Client: My target is an IS3/IS911 family transposase: MSGKRYPEEFKIEAVKQVVDRGHSVSSVATRLGITTHSLYAWIKAYGPDSSTNKVQSDAQAEVVY

My starting design is a 91-residue minibinder: PPPGELDVDAITSEVLDVVSEAMEDIAKLEKSPEKIKRKIRDLVDMLKAELRSDIAKLKSEAQKQKLRDLIAQLDMMAADGIKEVDAKAAQ

Modelled complex:
Amino acid sequence: MSGKRYPEEFKIEAVKQVVDRGHSVSSVATRLGITTHSLYAWIKAYGPDSSTNKVQSDAQAEVVY
Amino acid sequence: PPPGELDVDAITSEVLDVVSEAMEDIAKLEKSPEKIKRKIRDLVDMLKAELRSDIAKLKSEAQKQKLRDLIAQLDMMAADGIKEVDAKAAQ
């Protein structure tokens, strides 16, 4: 078991740095001491839900891949 | 590893942890099985693209193979997670 699990509120705040404040994924990841891979994953889990609207309109196209 | 070089073992460990955690978080935050499955696929596709970029930067075939193995493992984890979503929706 990894000791690198983060509280939900910490992950949400990291996502806000990218989404709301416009900082790059690289810069936020470096400051937090995490990989860009982690931050991208958190953005998918907690980020703004533009994909919800897109999923409703694009579901048949994206599923084919 | 040299400054600026990728730490393949650290990447592997962190990606496995973060994917497991992100799949749990997606399942907790989303109610629609379709949206959960789409987010799982998108998560893994994005991480595979990032890992392929990492592979292109490596010189060692052993390190490249470690990341290729990780990509294969992510595909298996996504498939398992999607099957779990379908199984729970059927209950």
């Amino acid at each position: 078991m990894s000791g690198k699990r983060y509280p939900e509120e910490f992950k949400i705040e990291a996502v806000k740095q990218v989404v709301d404040r416009g900082h790059s994924v690289s810069s936020v990841a470096t400051r937090l001491g995490i990989t860009t891979h982690s931050l991208y994953a958190w953005i998918k889990a907690y980020g703004p839900d533009s994909s919800t609207n897109k999923v409703q309109s694009d579901a048949q196209a994206e599923v084919v891949y | 590893p040299p400054p600026g070089e990728l730490d393949v073992d650290a990447i592997t460990s962190e990606v496995l942890d973060v994917v497991s955690e992100a799949m749990e978080d997606i399942a907790k935050l989303e109610k629609s099985p379709e949206k959960i499955k789409r987010k799982i696929r998108d998560l893994v596709d994005m991480l595979k693209a990032e890992l392929r970029s990492d592979i292109a930067k490596l010189k060692s075939e052993a390190q490249k193979q470690k990341l290729r193995d990780l990509i294969a493992q992510l595909d298996m984890m996504a498939a398992d997670g999607i099957k779990e979503v379908d199984a729970k929706a059927a209950q």

How does it sit?

Consultant: Every structure and binding outcome here is computed, not measured. On the binder's first helix, I11 and V15 rest against target H37, E14 hydrogen-bonds to target T35 and S38, and E21 and D25 form salt bridges with target K11. The second helix lays L43, M46 and L47 across target H37, Y40, A41 and K44.

Client: How does binding shift, if at all, with K28G?

Consultant: It isn't predicted to shift appreciably. Neither lysine nor glycine at this first-helix position keeps steady contact with the target. The starting design remains our baseline, the design each swap is made on and compared with.

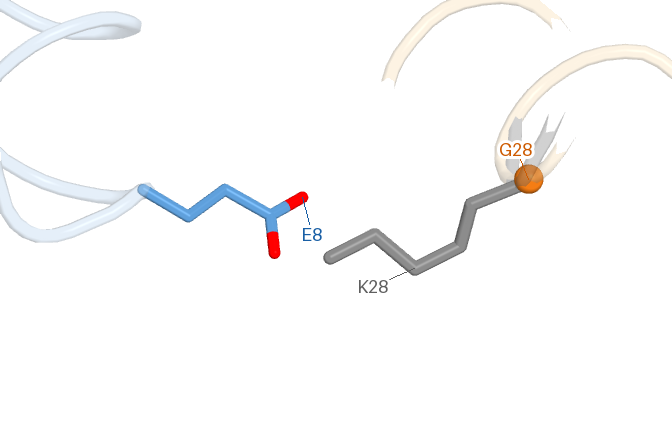
K28G near target E8, with the old side chain gray, the new one orange and target residues blue. Here and below, any dashes link polar atoms that lie close in one sampled model; the discussion ignores those that don't recur across predictions.

Client: Does E14L bring stronger binding than the baseline?

Consultant: No, predicted binding weakens. Glutamate lies against target T35 and hydrogen-bonds to it and S38. Leucine's side chain cannot make those bonds, a plausible cause, although the mutant has no reliable pose to inspect.

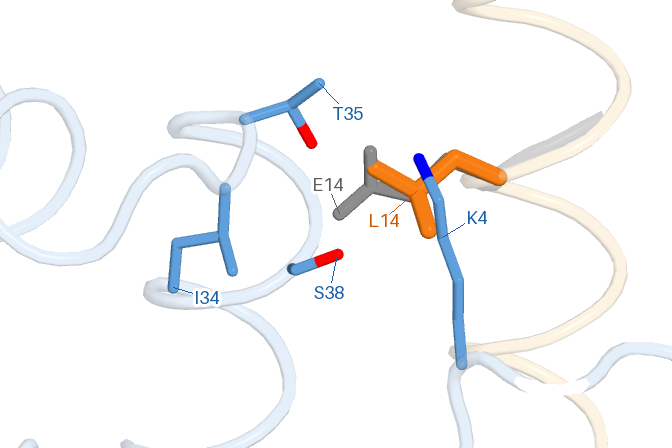
E14L laid onto the baseline pose, with target K4, I34, T35 and S38.

Client: Which binds more tightly, V18E or the baseline?

Consultant: Neither; they look about equivalent in the predictions. The first-helix valine touches target S38 and A41. The mutant's placement is uncertain, so I can't say how a charge is accommodated. Valine stays.

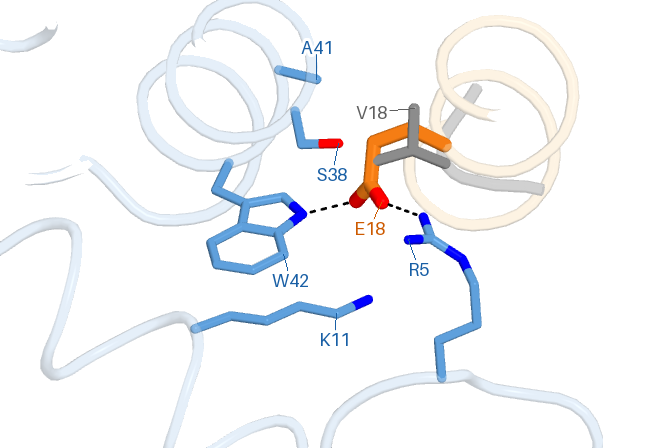
V18E among target R5, K11, S38, A41 and W42.

Client: Is D54Q likely to harm binding?

Consultant: Yes, it is predicted to be harmful. This second-helix aspartate hydrogen-bonds to target H37. Glutamine is longer and neutral and may meet the histidine poorly, but there is no dependable pose to confirm that.

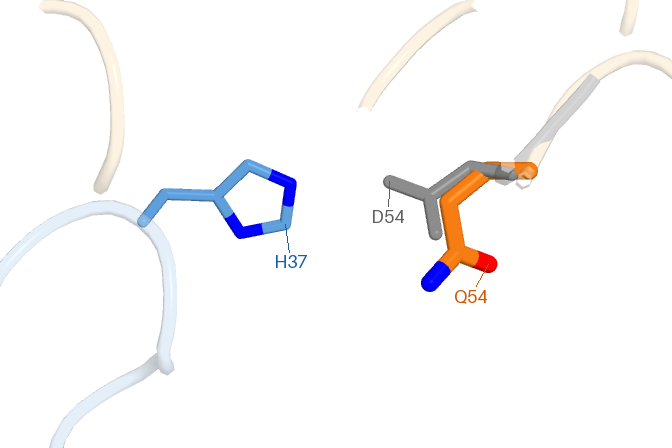
D54Q laid onto the baseline pose beside target H37.

Client: Is binding better after E21Q, or not?

Consultant: It's predicted to be worse. Glutamate leans on target R5 and pairs with target K11. Glutamine keeps the size but drops the charge, which suggests that attraction to this basic patch matters. How the mutant sits is unresolved.

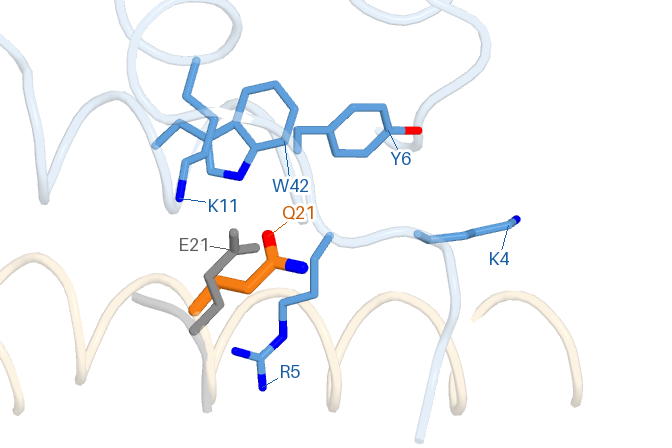
E21Q laid onto the baseline pose, with target R5, K11 and their neighbors.

Client: Is V18S an upgrade?

Consultant: More of a sidegrade, as modelled. Serine still touches target S38 and adds a hydrogen bond to it, but loses valine's contact with target A41. Those changes may offset each other, and the baseline stands.

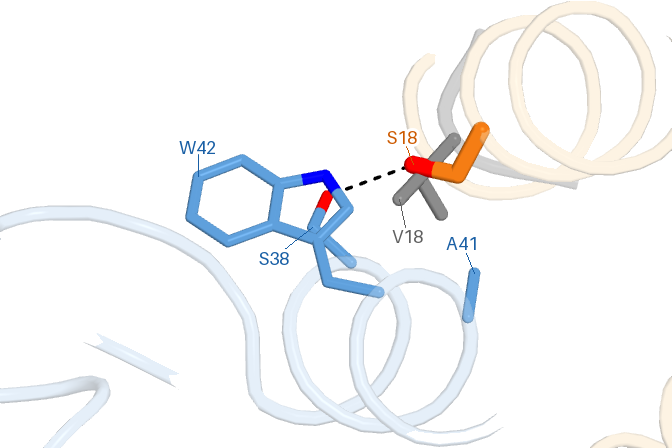
V18S beside target S38, A41 and W42.

Client: Can you tell me whether binding shifts with R41M?

Consultant: Predicted binding stays about level. Neither arginine nor methionine at this second-helix position engages the target consistently, so the charge seems to contribute little. The swap isn't kept.

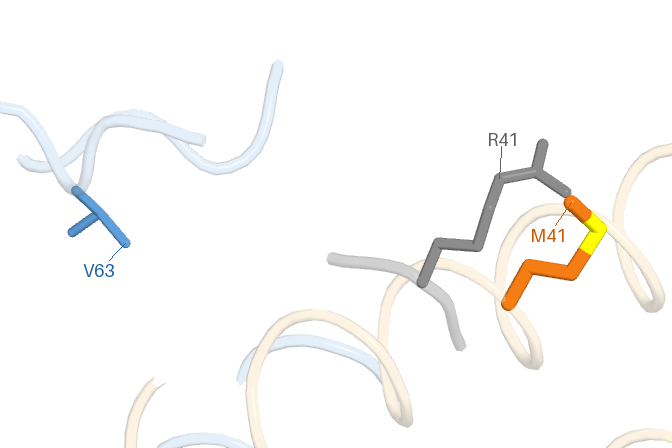
R41M shown with target V63.

Client: Does M46I bring about stronger binding?

Consultant: Yes, far stronger binding is predicted. On the second helix, isoleucine keeps methionine's contacts with target Y40 and K44 and adds target Q56 and Q60. Its branched, less flexible hydrophobic side chain may fit more snugly among them. This mutant becomes the baseline.

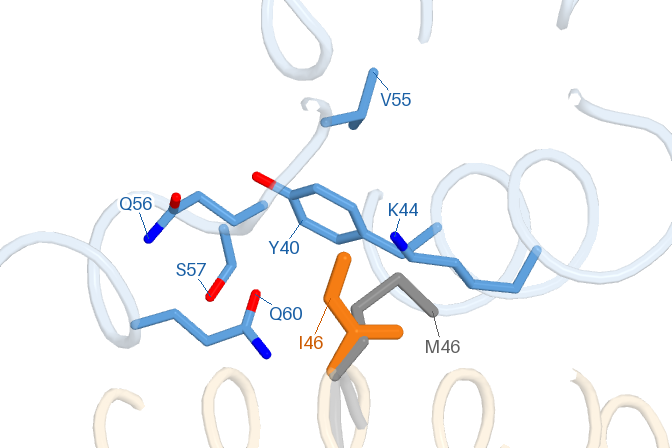
M46I with the old binder laid onto the new pose, among target Y40, K44, Q56 and Q60.

Client: Compare L43F with that baseline: which binds more tightly?

Consultant: The baseline, by a large predicted margin. Here the second-helix leucine nestles against target A41 and K44. A rigid aromatic ring may be too bulky for that space, though the mutant gives no trustworthy pose.

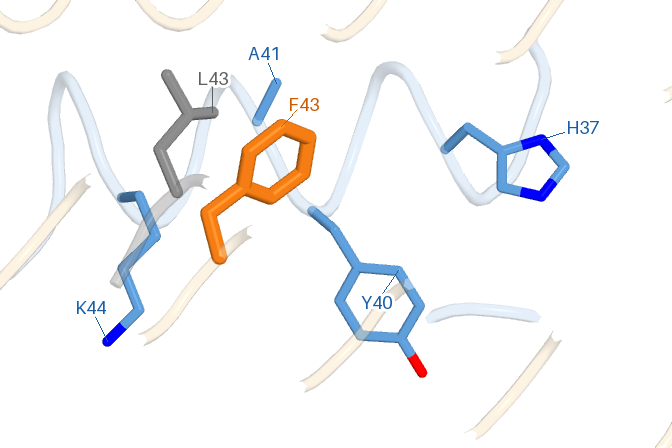
L43F among target H37, Y40, A41 and K44.

Client: Is L51N likely to be harmful?

Consultant: Yes, weaker binding is expected. Both leucine and asparagine at this second-helix position only graze target H37, but binder I46 loses its contact with target Q56. The effect may be indirect, with leucine helping to hold the binding face in shape.

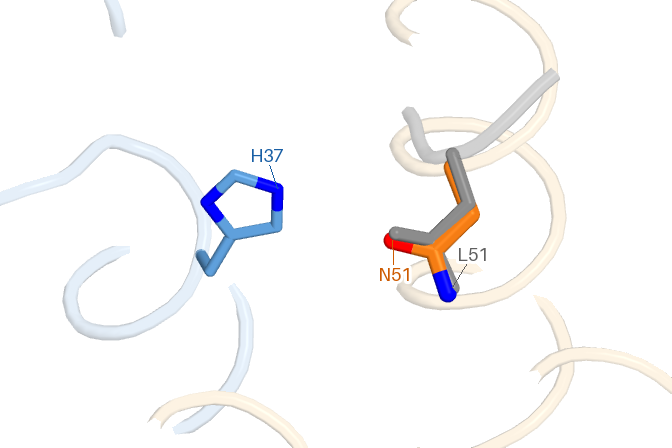
L51N beside target H37.

Client: Is binding better after I46D?

Consultant: No, it's computed to be worse. Aspartate still touches target K44 and forms a salt bridge with it, but gives up target Y40, Q56 and Q60. Elsewhere, binder D42 meets target K44 and binder K39 pairs with target D49, while binder E30 comes close to that same negative charge. The new salt bridges apparently cannot replace isoleucine's packing.

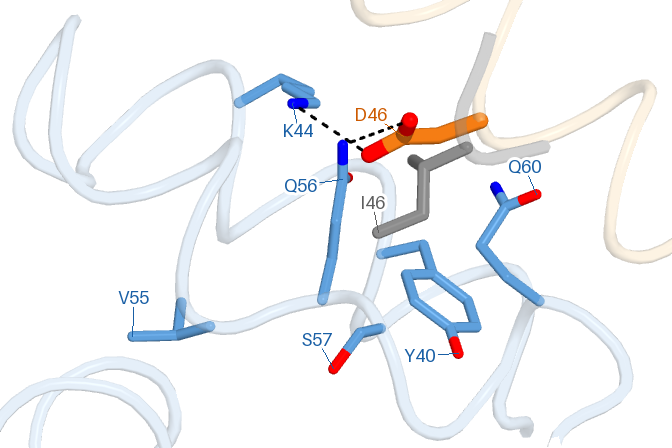
I46D among target Y40, K44, Q56 and Q60.

Client: Is D45L an upgrade?

Consultant: No, a predicted sidegrade. This second-helix aspartate only brushes target Q60, and leucine finds no lasting partner. Binder I46 also loses target Q56, so that contact alone seems not to decide the outcome. The baseline is unchanged.

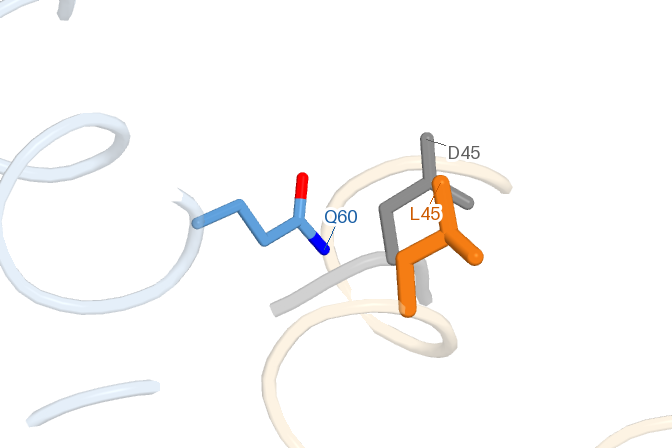
D45L beside target Q60.

Client: Which way, if any, does binding shift with L43W?

Consultant: Sharply downward, in the prediction. Leucine fits against target A41 and K44, whereas the tryptophan mutant cannot be placed with confidence. Together with phenylalanine, this suggests there is too little room for an aromatic side chain.

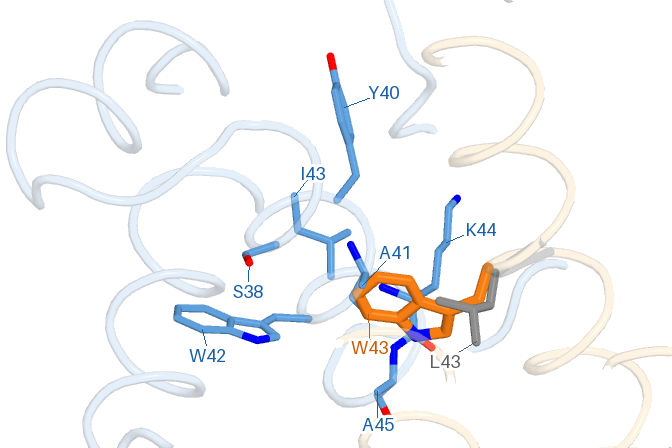
L43W laid onto the baseline pose, with target Y40, A41, K44 and their neighbors.

Client: Does D54E give stronger binding than the baseline?

Consultant: No, predicted binding weakens greatly. Glutamate keeps the charge but adds a carbon, and the mutant's pose is uncertain. Since glutamine is similarly long and also loses, the hydrogen bond to target H37 probably depends on aspartate's short reach.

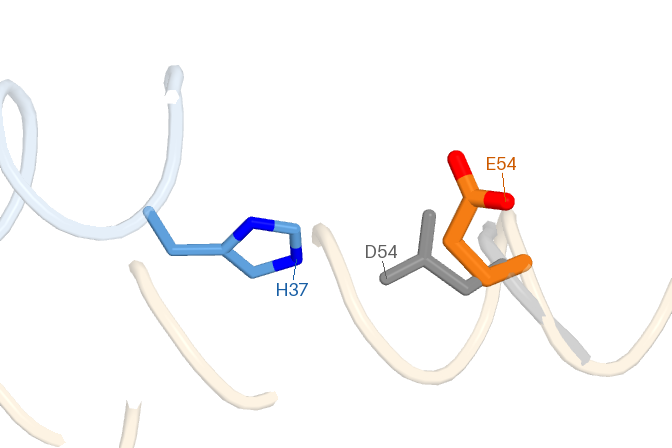
D54E laid onto the baseline pose beside target H37.

Client: Between L51K and the baseline, which holds the target more tightly?

Consultant: The baseline is predicted to. Leucine skims target H37, while lysine hydrogen-bonds to the backbone of target R31, with the binder sitting differently. As with asparagine, a polar replacement may undermine the arrangement that leucine supports.

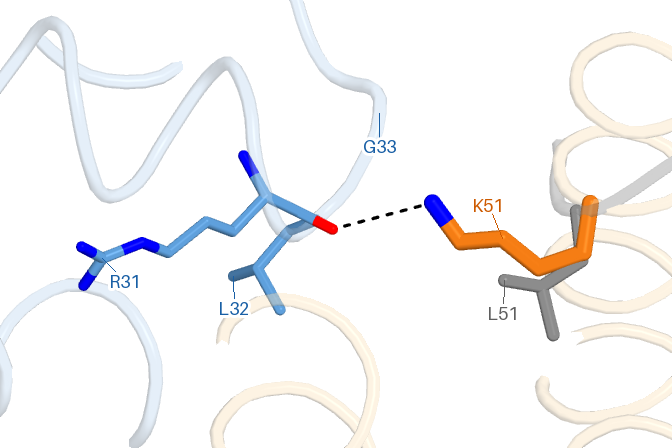
L51K with the old binder laid onto the new pose, near target R31, L32 and G33.

Client: Would L47E be likely to hurt binding?

Consultant: Yes, it is expected to. On the second helix, glutamate keeps leucine's contact with target H37 and adds hydrogen bonds to it and the backbone of target A41. Binder D42 and L51 gain packing, but binder I11 loses target H37 and binder I46 loses target Q56. Partly burying a charge may cost more than the new bonds return.

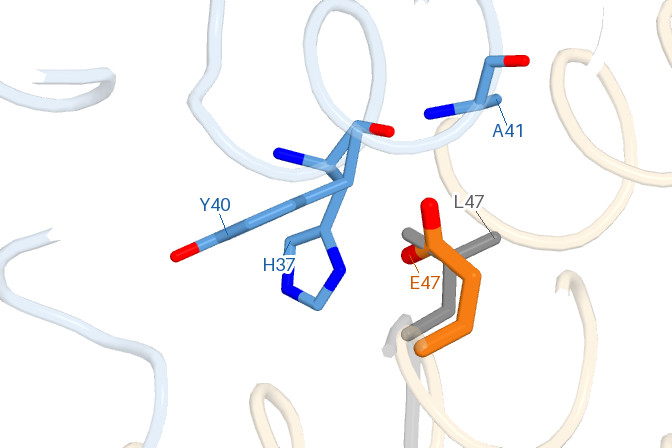
L47E among target H37, Y40 and A41.

Client: After D17Y, is binding better or not?

Consultant: Better, the predictions say. In the baseline, this first-helix aspartate has no steady partner on the target. Tyrosine lies against target R5, plausibly because an aromatic ring suits arginine's flat, charged end. Binder K35 also gains packing against target D49. The baseline now carries both M46I and D17Y.

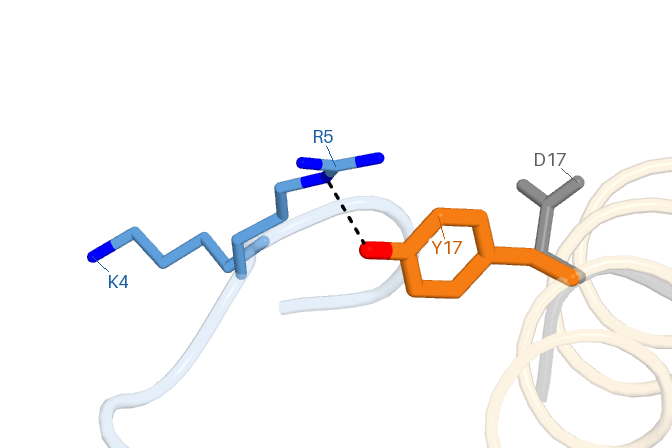
D17Y beside target K4 and R5.

Client: Is V18N an upgrade on that?

Consultant: No, a predicted downgrade. Asparagine touches and hydrogen-bonds to target S38 while losing target A41. Serine does the same without penalty on the starting design, so the cause may lie elsewhere. Here binder Y17 loses its packing with target R5, and binder K35 with target D49, although binder L43 picks up target K44.

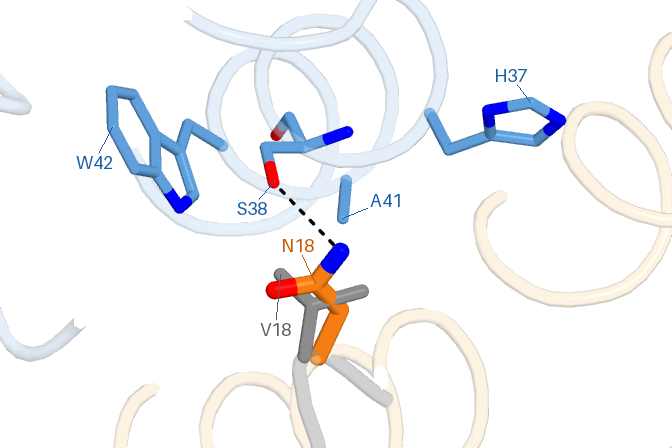
V18N among target H37, S38, A41 and W42.

Client: How does binding shift, if it does, with D42Y?

Consultant: It is predicted to fall steeply. This second-helix aspartate hydrogen-bonds to target S50. A bulky, neutral tyrosine could break that bond and crowd the target's loop, but without a reliable pose this remains an inference.

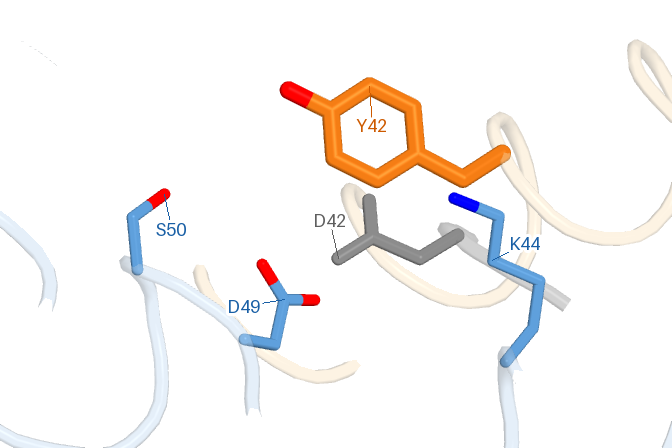
D42Y near target K44, D49 and S50.

Client: Which design ranks best overall?

Consultant: The one carrying M46I and D17Y. Its predicted binding is far better than the starting design's, and its interface is modelled with confidence.

Its sequence is: PPPGELDVDAITSEVLYVVSEAMEDIAKLEKSPEKIKRKIRDLVDILKAELRSDIAKLKSEAQKQKLRDLIAQLDMMAADGIKEVDAKAAQ

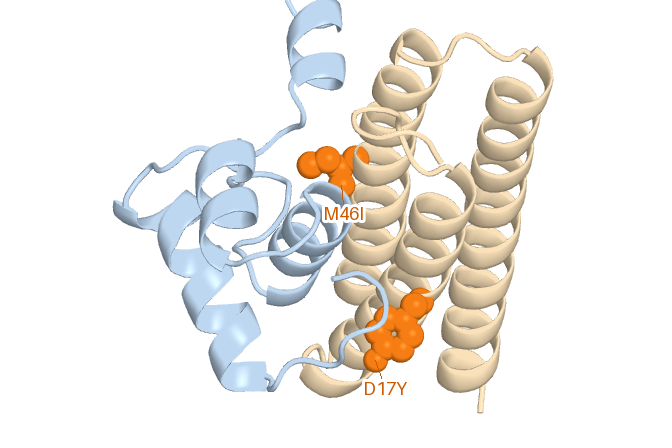
The final complex, with the target pale blue, the binder pale orange, and binder Y17 and I46 as orange spheres.

Client: So what does this target want from a binder?

Consultant: The predictions favor an aliphatic center on the second helix: isoleucine at 46 against target Y40, K44, Q56 and Q60, leucine at 43 against target A41, and leucine at 47 against target H37. Leucine is also preferred at 51, despite little direct contact.

Around that center they favor well-placed acids: binder E14 for target T35 and S38, binder E21 for target K11, binder D42 for target S50, and the short binder D54 for target H37. Tyrosine at binder position 17 offers target R5 an aromatic partner.

Binder positions 28, 41 and 45 tolerate the swaps tried, and 18 accepts serine or glutamate without gain. The predictions argue against asparagine at 18, aromatic bulk at 42 or 43, acids at 46 or 47, polar residues at 51, a longer side chain at 54, and removing the acid at 14 or 21.